Designing a minibinder against SecB

This site on preprotein translocase subunit SecB, from a Clostridiales bacterium, combines a beta strand with a neighbouring loop rich in hydrophobic residues. The chemical problem is to cover that nonpolar surface without leaving polar backbone groups buried and unpaired. Every structure here was computed, and every statement about binding is a prediction from a modelled interface, not a measurement.

Target sequence: MFDFEKYFSLNQDLLLKQIDYKSIEVHDSPETAKLVCKDELEILKIDEEKIDLIFTRKLNFEPKCLYELTISFGFSLVFNQNNKLEVDWNKIDFVKELKDDQNVVLGNIISRVSLLISEITSCNGFIPIITPPSFMS

Starting binder, 68 residues: MEVEVYAFKNGSLKPLILKFKTDLPFEEVKKLVKKELRKRGLNPSDYVYQFQFKEEDGSLTIIMSKSL

Predicted starting complex, target first:
Amino acid sequence: MFDFEKYFSLNQDLLLKQIDYKSIEVHDSPETAKLVCKDELEILKIDEEKIDLIFTRKLNFEPKCLYELTISFGFSLVFNQNNKLEVDWNKIDFVKELKDDQNVVLGNIISRVSLLISEITSCNGFIPIITPPSFMS
Amino acid sequence: MEVEVYAFKNGSLKPLILKFKTDLPFEEVKKLVKKELRKRGLNPSDYVYQFQFKEEDGSLTIIMSKSL
């Protein structure tokens, strides 16, 4: 596993990028609907100082009903310049490495997203949905 | 696995909460819920349901259902 703590700052600045809640109205609502949770992790920019990424969690029901919810957070991995030259960065798949070891970087982000989801999903008189604290494919 | 079932009556924000420790699939858990509600003198058709299936590995499946 890649040693994120050695090569990047331990501090994470999180920026809320998107909250998109959409009520779904259907003529005949389905008898049963399963909640689907899907996550995406995407690199926005890499420069000499940092890597900017965005984490997105999407909720929807199958079959389509009730609501859809998308939440995105931006964050940055700031290079530790003292150690930066030790690595051939062209050979590192950051998205894969972050998913492989989620507790170091993604855990805090996903937990914040899960908290926000629980608050939003409680607004319709249902039990708040507490989504998993791990990356969902 | 642990299954938590939240039964909401129309207009109420306070659900009836049922818990089961079982490996039964969703369709069989529906039967357990129906049996338990009738045992308590409650009509299952008065409620809508949120099922939370909590696996021992921490995974979670959520199913919303208008009926049993």

In the starting model, the binder's fourth strand paired with the target strand through backbone hydrogen bonds from I62 to target L35 and from M64 to target A33. Binder Y6, F8 and P15 lay against target I127 in the loop. Each candidate was made from the best design so far and compared with it.

Candidate 1, F26->L + K66->R, was inferior by the score. F26, in the binder's first helix, had rested on target T32, while K66, in the terminal loop, had hydrogen-bonded to target S29 and E31. The variant could not be placed reliably, and neither mutation could be singled out.

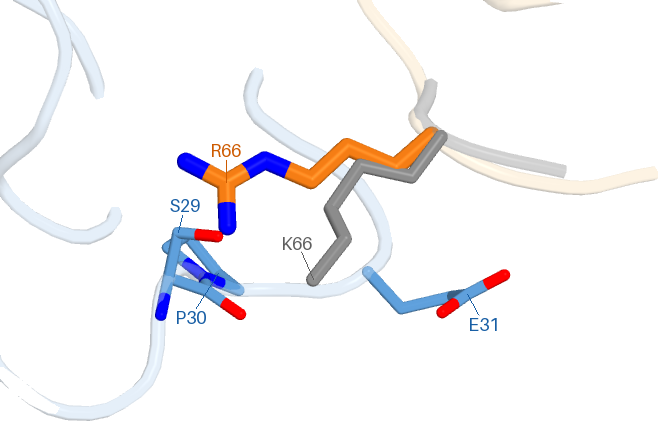
K66->R laid onto the earlier pose near target S29, P30 and E31, with the old side chain gray, the new one orange and target residues blue. In every panel, a dashed line is a polar contact in that particular model; a bond that most other predictions lack is treated as absent in the text.

Candidate 2 carried Y6->D + S67->R, and predicted affinity decreased. Y6, on the first strand, had covered target I127, and loop residue S67 had hydrogen-bonded to target E31. No dependable pose emerged, though aspartate would plausibly suit an isoleucine neighbour less well than a ring does.

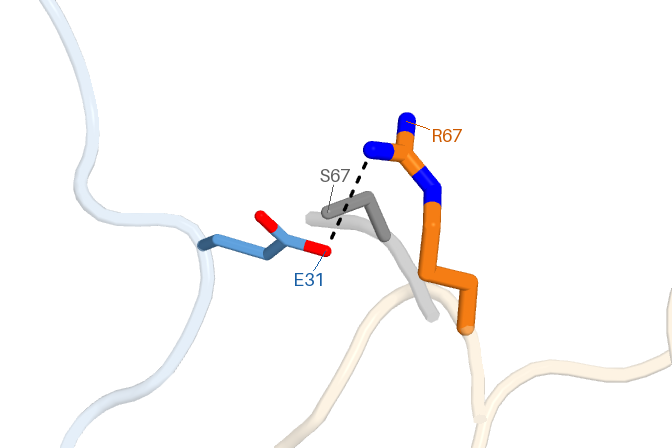
S67->R beside target E31.

With Y6->H + Q50->E + Q52->N, candidate 3 had reduced predicted binding. On the third strand, Q50 had hydrogen-bonded to the backbone of target I127, while Q52 only grazed the loop. Glutamate cannot donate a hydrogen bond as glutamine can, and histidine offers less nonpolar surface than tyrosine. Either may have mattered, but the new arrangement was uncertain.

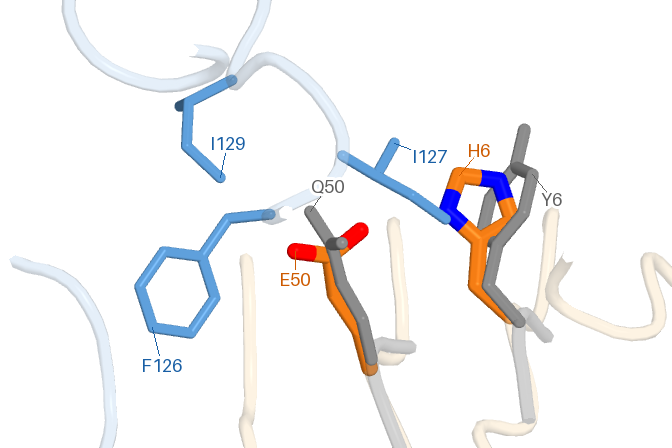
Q50->E and Y6->H near target F126, I127 and I129.

Candidate 4, M64->V, left predicted binding about unchanged. Valine kept the backbone bond to target A33 and the contact with target F61, but exchanged packing on target L66 and F126 for packing on A33. Binder F8 also lost target F126. The mutation was not kept.

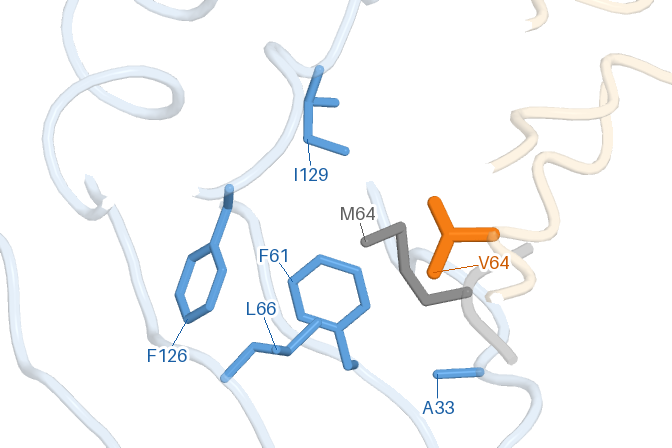
M64->V among target A33, F61, L66, F126 and I129.

For candidate 5, Q50->K + L60->M, predicted affinity decreased. L60, on the fourth strand, had only brushed target I130. Replacing the hydrogen-bonding amide of Q50 with a charge beside the hydrophobic loop may have been costly, although there was no trustworthy pose to check.

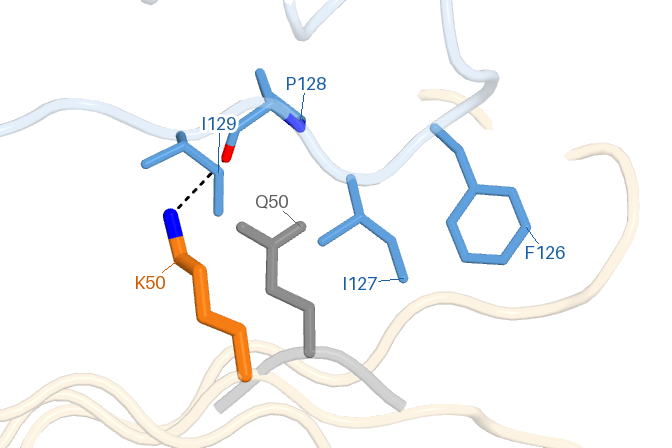
Q50->K beside target F126, I127, P128 and I129.

Candidate 6, I62->G, was inferior by the score. Isoleucine had packed against target L35 and I129 from within the paired strand. Glycine removes that side chain and makes the backbone more flexible, either of which could explain why the model found no settled placement.

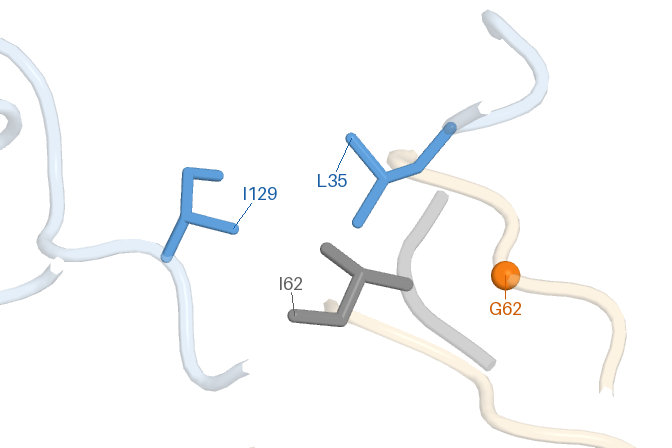
I62->G near target L35 and I129.

Candidate 7 combined F26->H + S65->D, and predicted binding was reduced. F26 had leaned on target T32, and S65, on the fourth strand, had lightly touched target E31 and T32. Aspartate might repel that glutamate, but the complex was too uncertain to tell. The starting binder remained the best design so far.

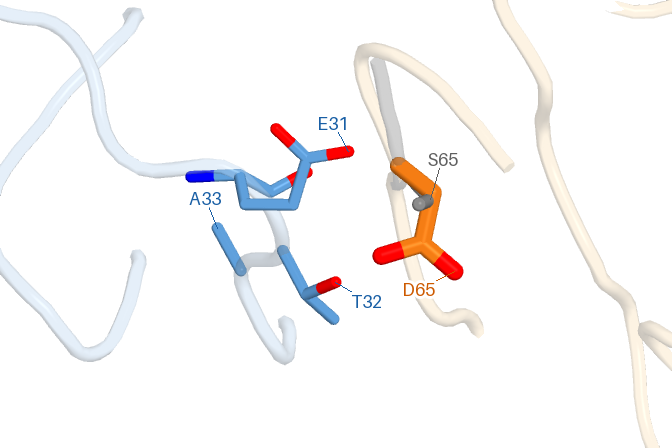
S65->D laid onto the earlier pose near target E31, T32 and A33.

Candidate 8 combined V48->G + I62->M + K66->R, and predicted affinity increased. M62 preserved the backbone bond and packing with target L35 and reached target P132 in place of I129. R66 kept the backbone bond to target E31, gave up the bonds to target S29 and lay against target F126. G48, on the third strand, skimmed target I127, where valine had made no steady contact.

Elsewhere, binder Y6 and F8 gained target I130, binder L13 gained target P128, and F8 left target F126. This suggested that the binder's sheet had settled differently over the loop, though no one mutation could be credited. All three were carried forward.

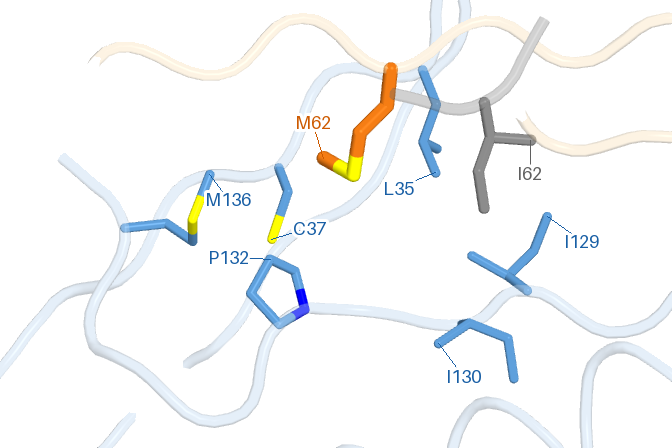
I62->M among target L35, C37, I129, I130, P132 and M136.

Candidate 9, F8->N + F26->Q, was far inferior by the score. F8, on the first strand, had spanned target I127, P128 and I130, and F26 had covered target T32. Trading both rings for polar amides probably removed useful nonpolar packing, and no reliable complex was predicted.

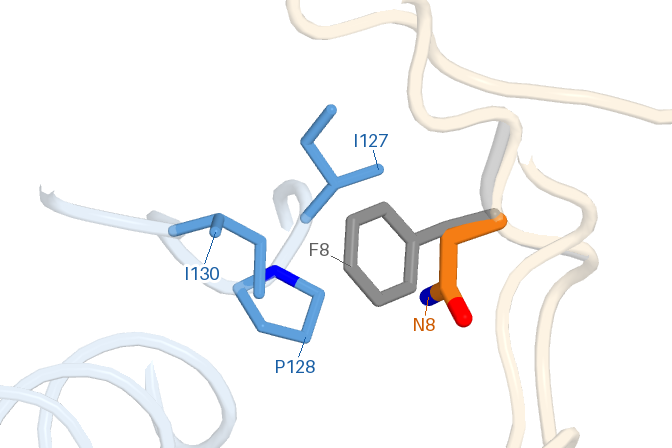
F8->N laid onto the earlier pose near target I127, P128 and I130.

In candidate 10, Q50->Y + S65->L + R66->N, predicted affinity decreased sharply. In the best design so far, Q50 bonded to the backbone of target I130, S65 bonded to target T32, and R66 rested on target F126. The mutations removed the amide, the hydroxyl and the long side chain that appeared to serve those contacts. The binder's position was left unresolved.

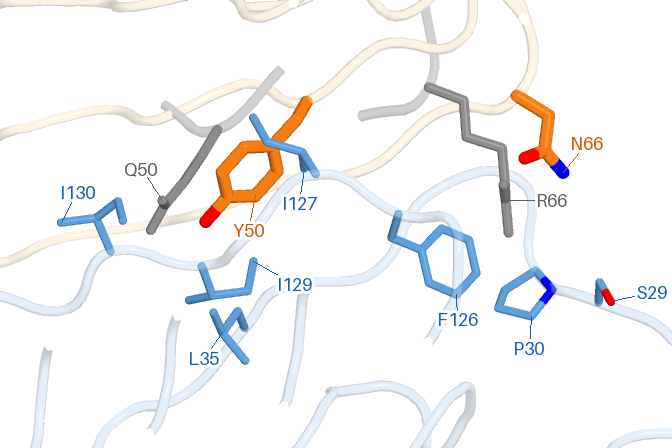
Q50->Y and R66->N with target S29, P30, F126, I127 and I130.

Candidate 11 was M64->V, and predicted binding was greatly improved. Methionine had contacted target F61, F126, I127 and I129. Valine packed against target A33, F61 and F126 and retained the backbone bond to A33. A compact, beta-branched residue suits a strand and may have let the rearranged interface fit more closely. The same mutation had been neutral in candidate 4, where it lost target F126, so its value depended on the surrounding sequence. This time it was kept.

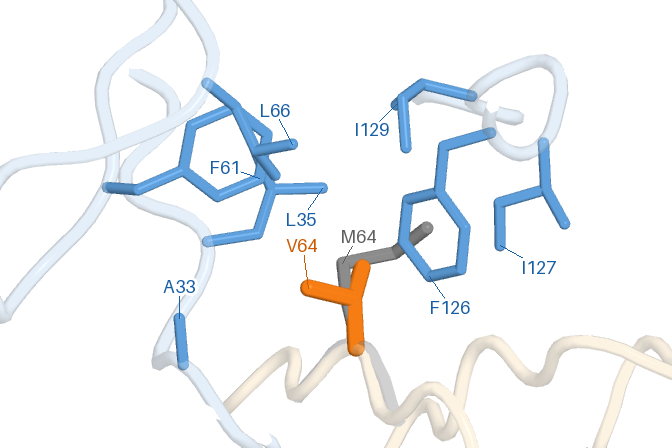
M64->V among target A33, F61, F126, I127 and I129.

With I63->M, candidate 12 was about level by the score. Isoleucine, on the fourth strand, had made only glancing contact with the target strand. Methionine packed against target A33 and K34, and binder K30 gained a hydrogen bond to target T32. The added contacts did not explain the flat result, and the mutation was dropped.

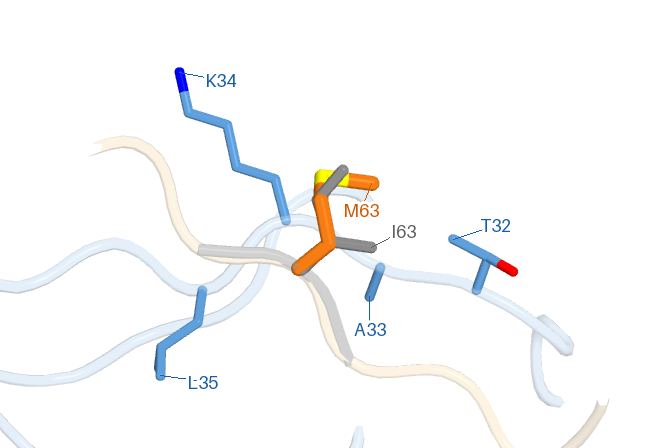
I63->M alongside target T32, A33, K34 and L35.

Candidate 13, L60->V + I63->F, was superior by the score. V60 held leucine's contacts with target P132 and M136, while F63 lay on target K34, plausibly against the lysine's hydrocarbon stem. Binder K30 again bonded to target T32, and binder L13 lost its packing on target P128. The gain could have come from the ring, from valine's preference for strands, or from both, and both mutations were retained.

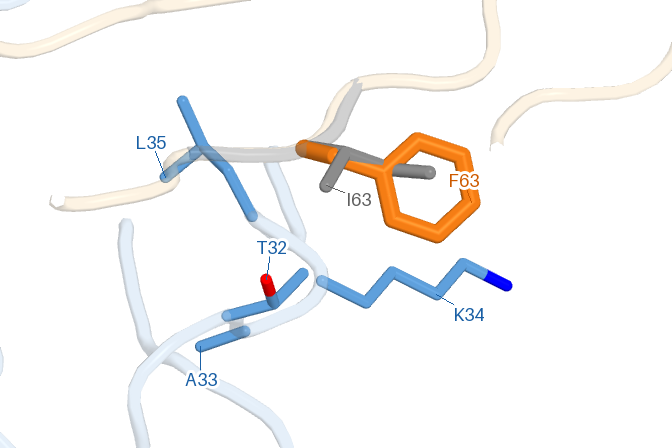
I63->F alongside target T32, A33, K34 and L35.

Candidate 14 introduced L13->I + F63->W, with predicted binding essentially unchanged. Loop residue I13 restored packing on target P128, and tryptophan spread over target T32, A33 and K34, but binder S67 lost a backbone hydrogen bond to target E31. Gains and losses may have cancelled. Neither mutation was kept.

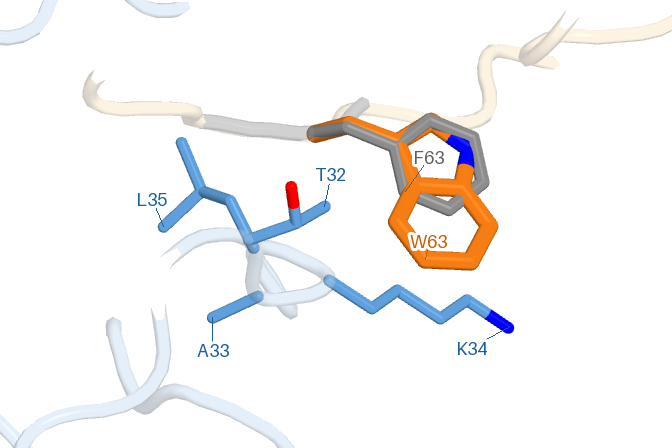
F63->W alongside target T32, A33, K34 and L35.

For candidate 15, Y6->T + K30->L, predicted binding was greatly reduced. Threonine lost the tyrosine's packing on target I130, and leucine, in the first helix, could not replace the lysine's hydrogen bond to target T32. Binder F8 also lost target I130, V60 lost target P132, and S65 lost its bond to target T32, suggesting a loosening along both loop and strand.

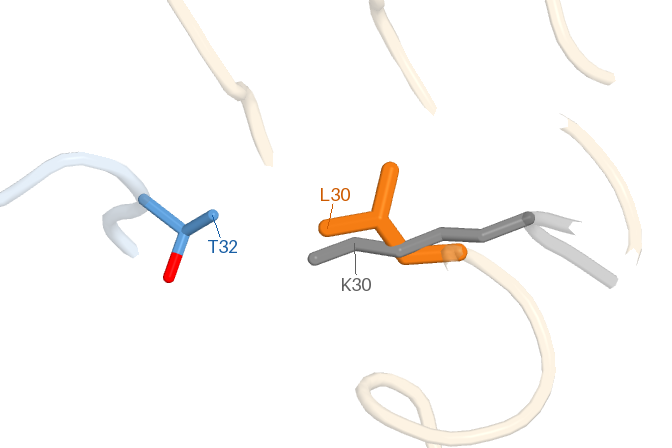
K30->L beside target T32.

Candidate 16, F8->Y + G48->I + F63->V, was inferior by the score. Y8 gained a hydrogen bond to the backbone of target P128 but no longer covered target I130. I48 packed against target F126 and I127, and binder M62 gained target C37. However, V63 scarcely reached the target strand, and the bonds from K30 to target T32 and from S65 to the backbone of target E31 disappeared. The losses apparently outweighed the new contacts.

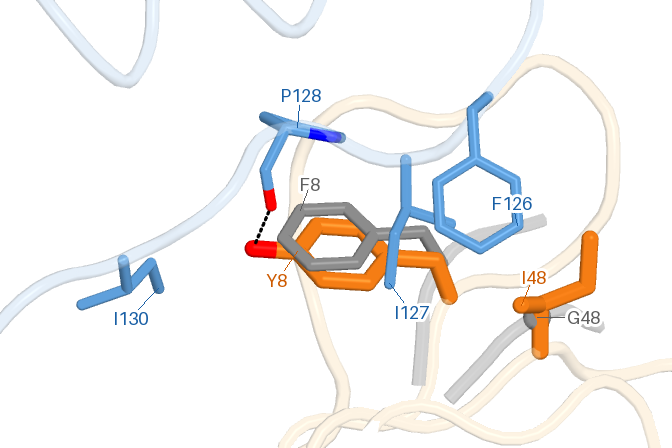
F8->Y and G48->I near target F126, I127, P128 and I130.

The best design overall was candidate 13, carrying V48->G + L60->V + I62->M + I63->F + M64->V + K66->R. It was far superior to the start by the score, and its interface was predicted with confidence.

Final sequence: MEVEVYAFKNGSLKPLILKFKTDLPFEEVKKLVKKELRKRGLNPSDYGYQFQFKEEDGSVTMFVSRSL

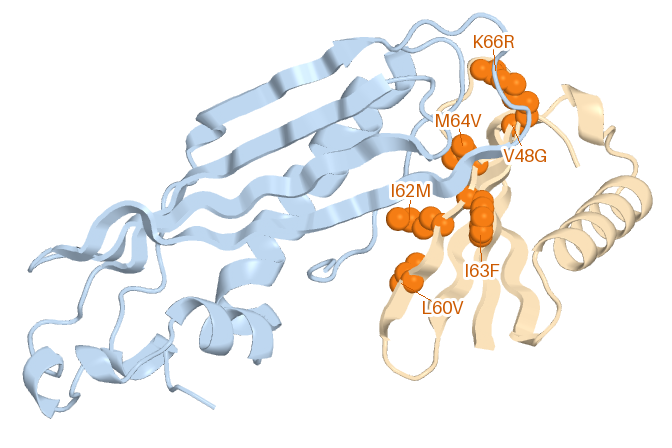
The final complex, with the target pale blue, the binder pale orange and side chains that differ from the start as orange spheres.

The predictions favor a binder that pairs its backbone with target L35, A33 and E31, here through positions 62, 64 and 66. Along that stretch they favor nonpolar side chains: V60 and M62 toward target P132, an aromatic residue at 63 over target K34, and a compact valine at 64 against target F61 and F126. Only the benefit of V64 was isolated, and it appeared once G48, M62 and R66 were present.

Over the target loop, the favored design places aromatic Y6 and F8 on target I130, with the neutral amides of Q50 and Q52 bonding to its backbone. Around target T32, it uses F26 for packing and K30 and S65 for hydrogen bonds. The predictions argue against glycine at binder position 62 and, from combined mutations only, against smaller or more polar residues at 6, 8 and 26 and against replacing the hydrogen-bonding side chains at 30, 50 and 65. Extra contacts alone did not reliably raise predicted affinity.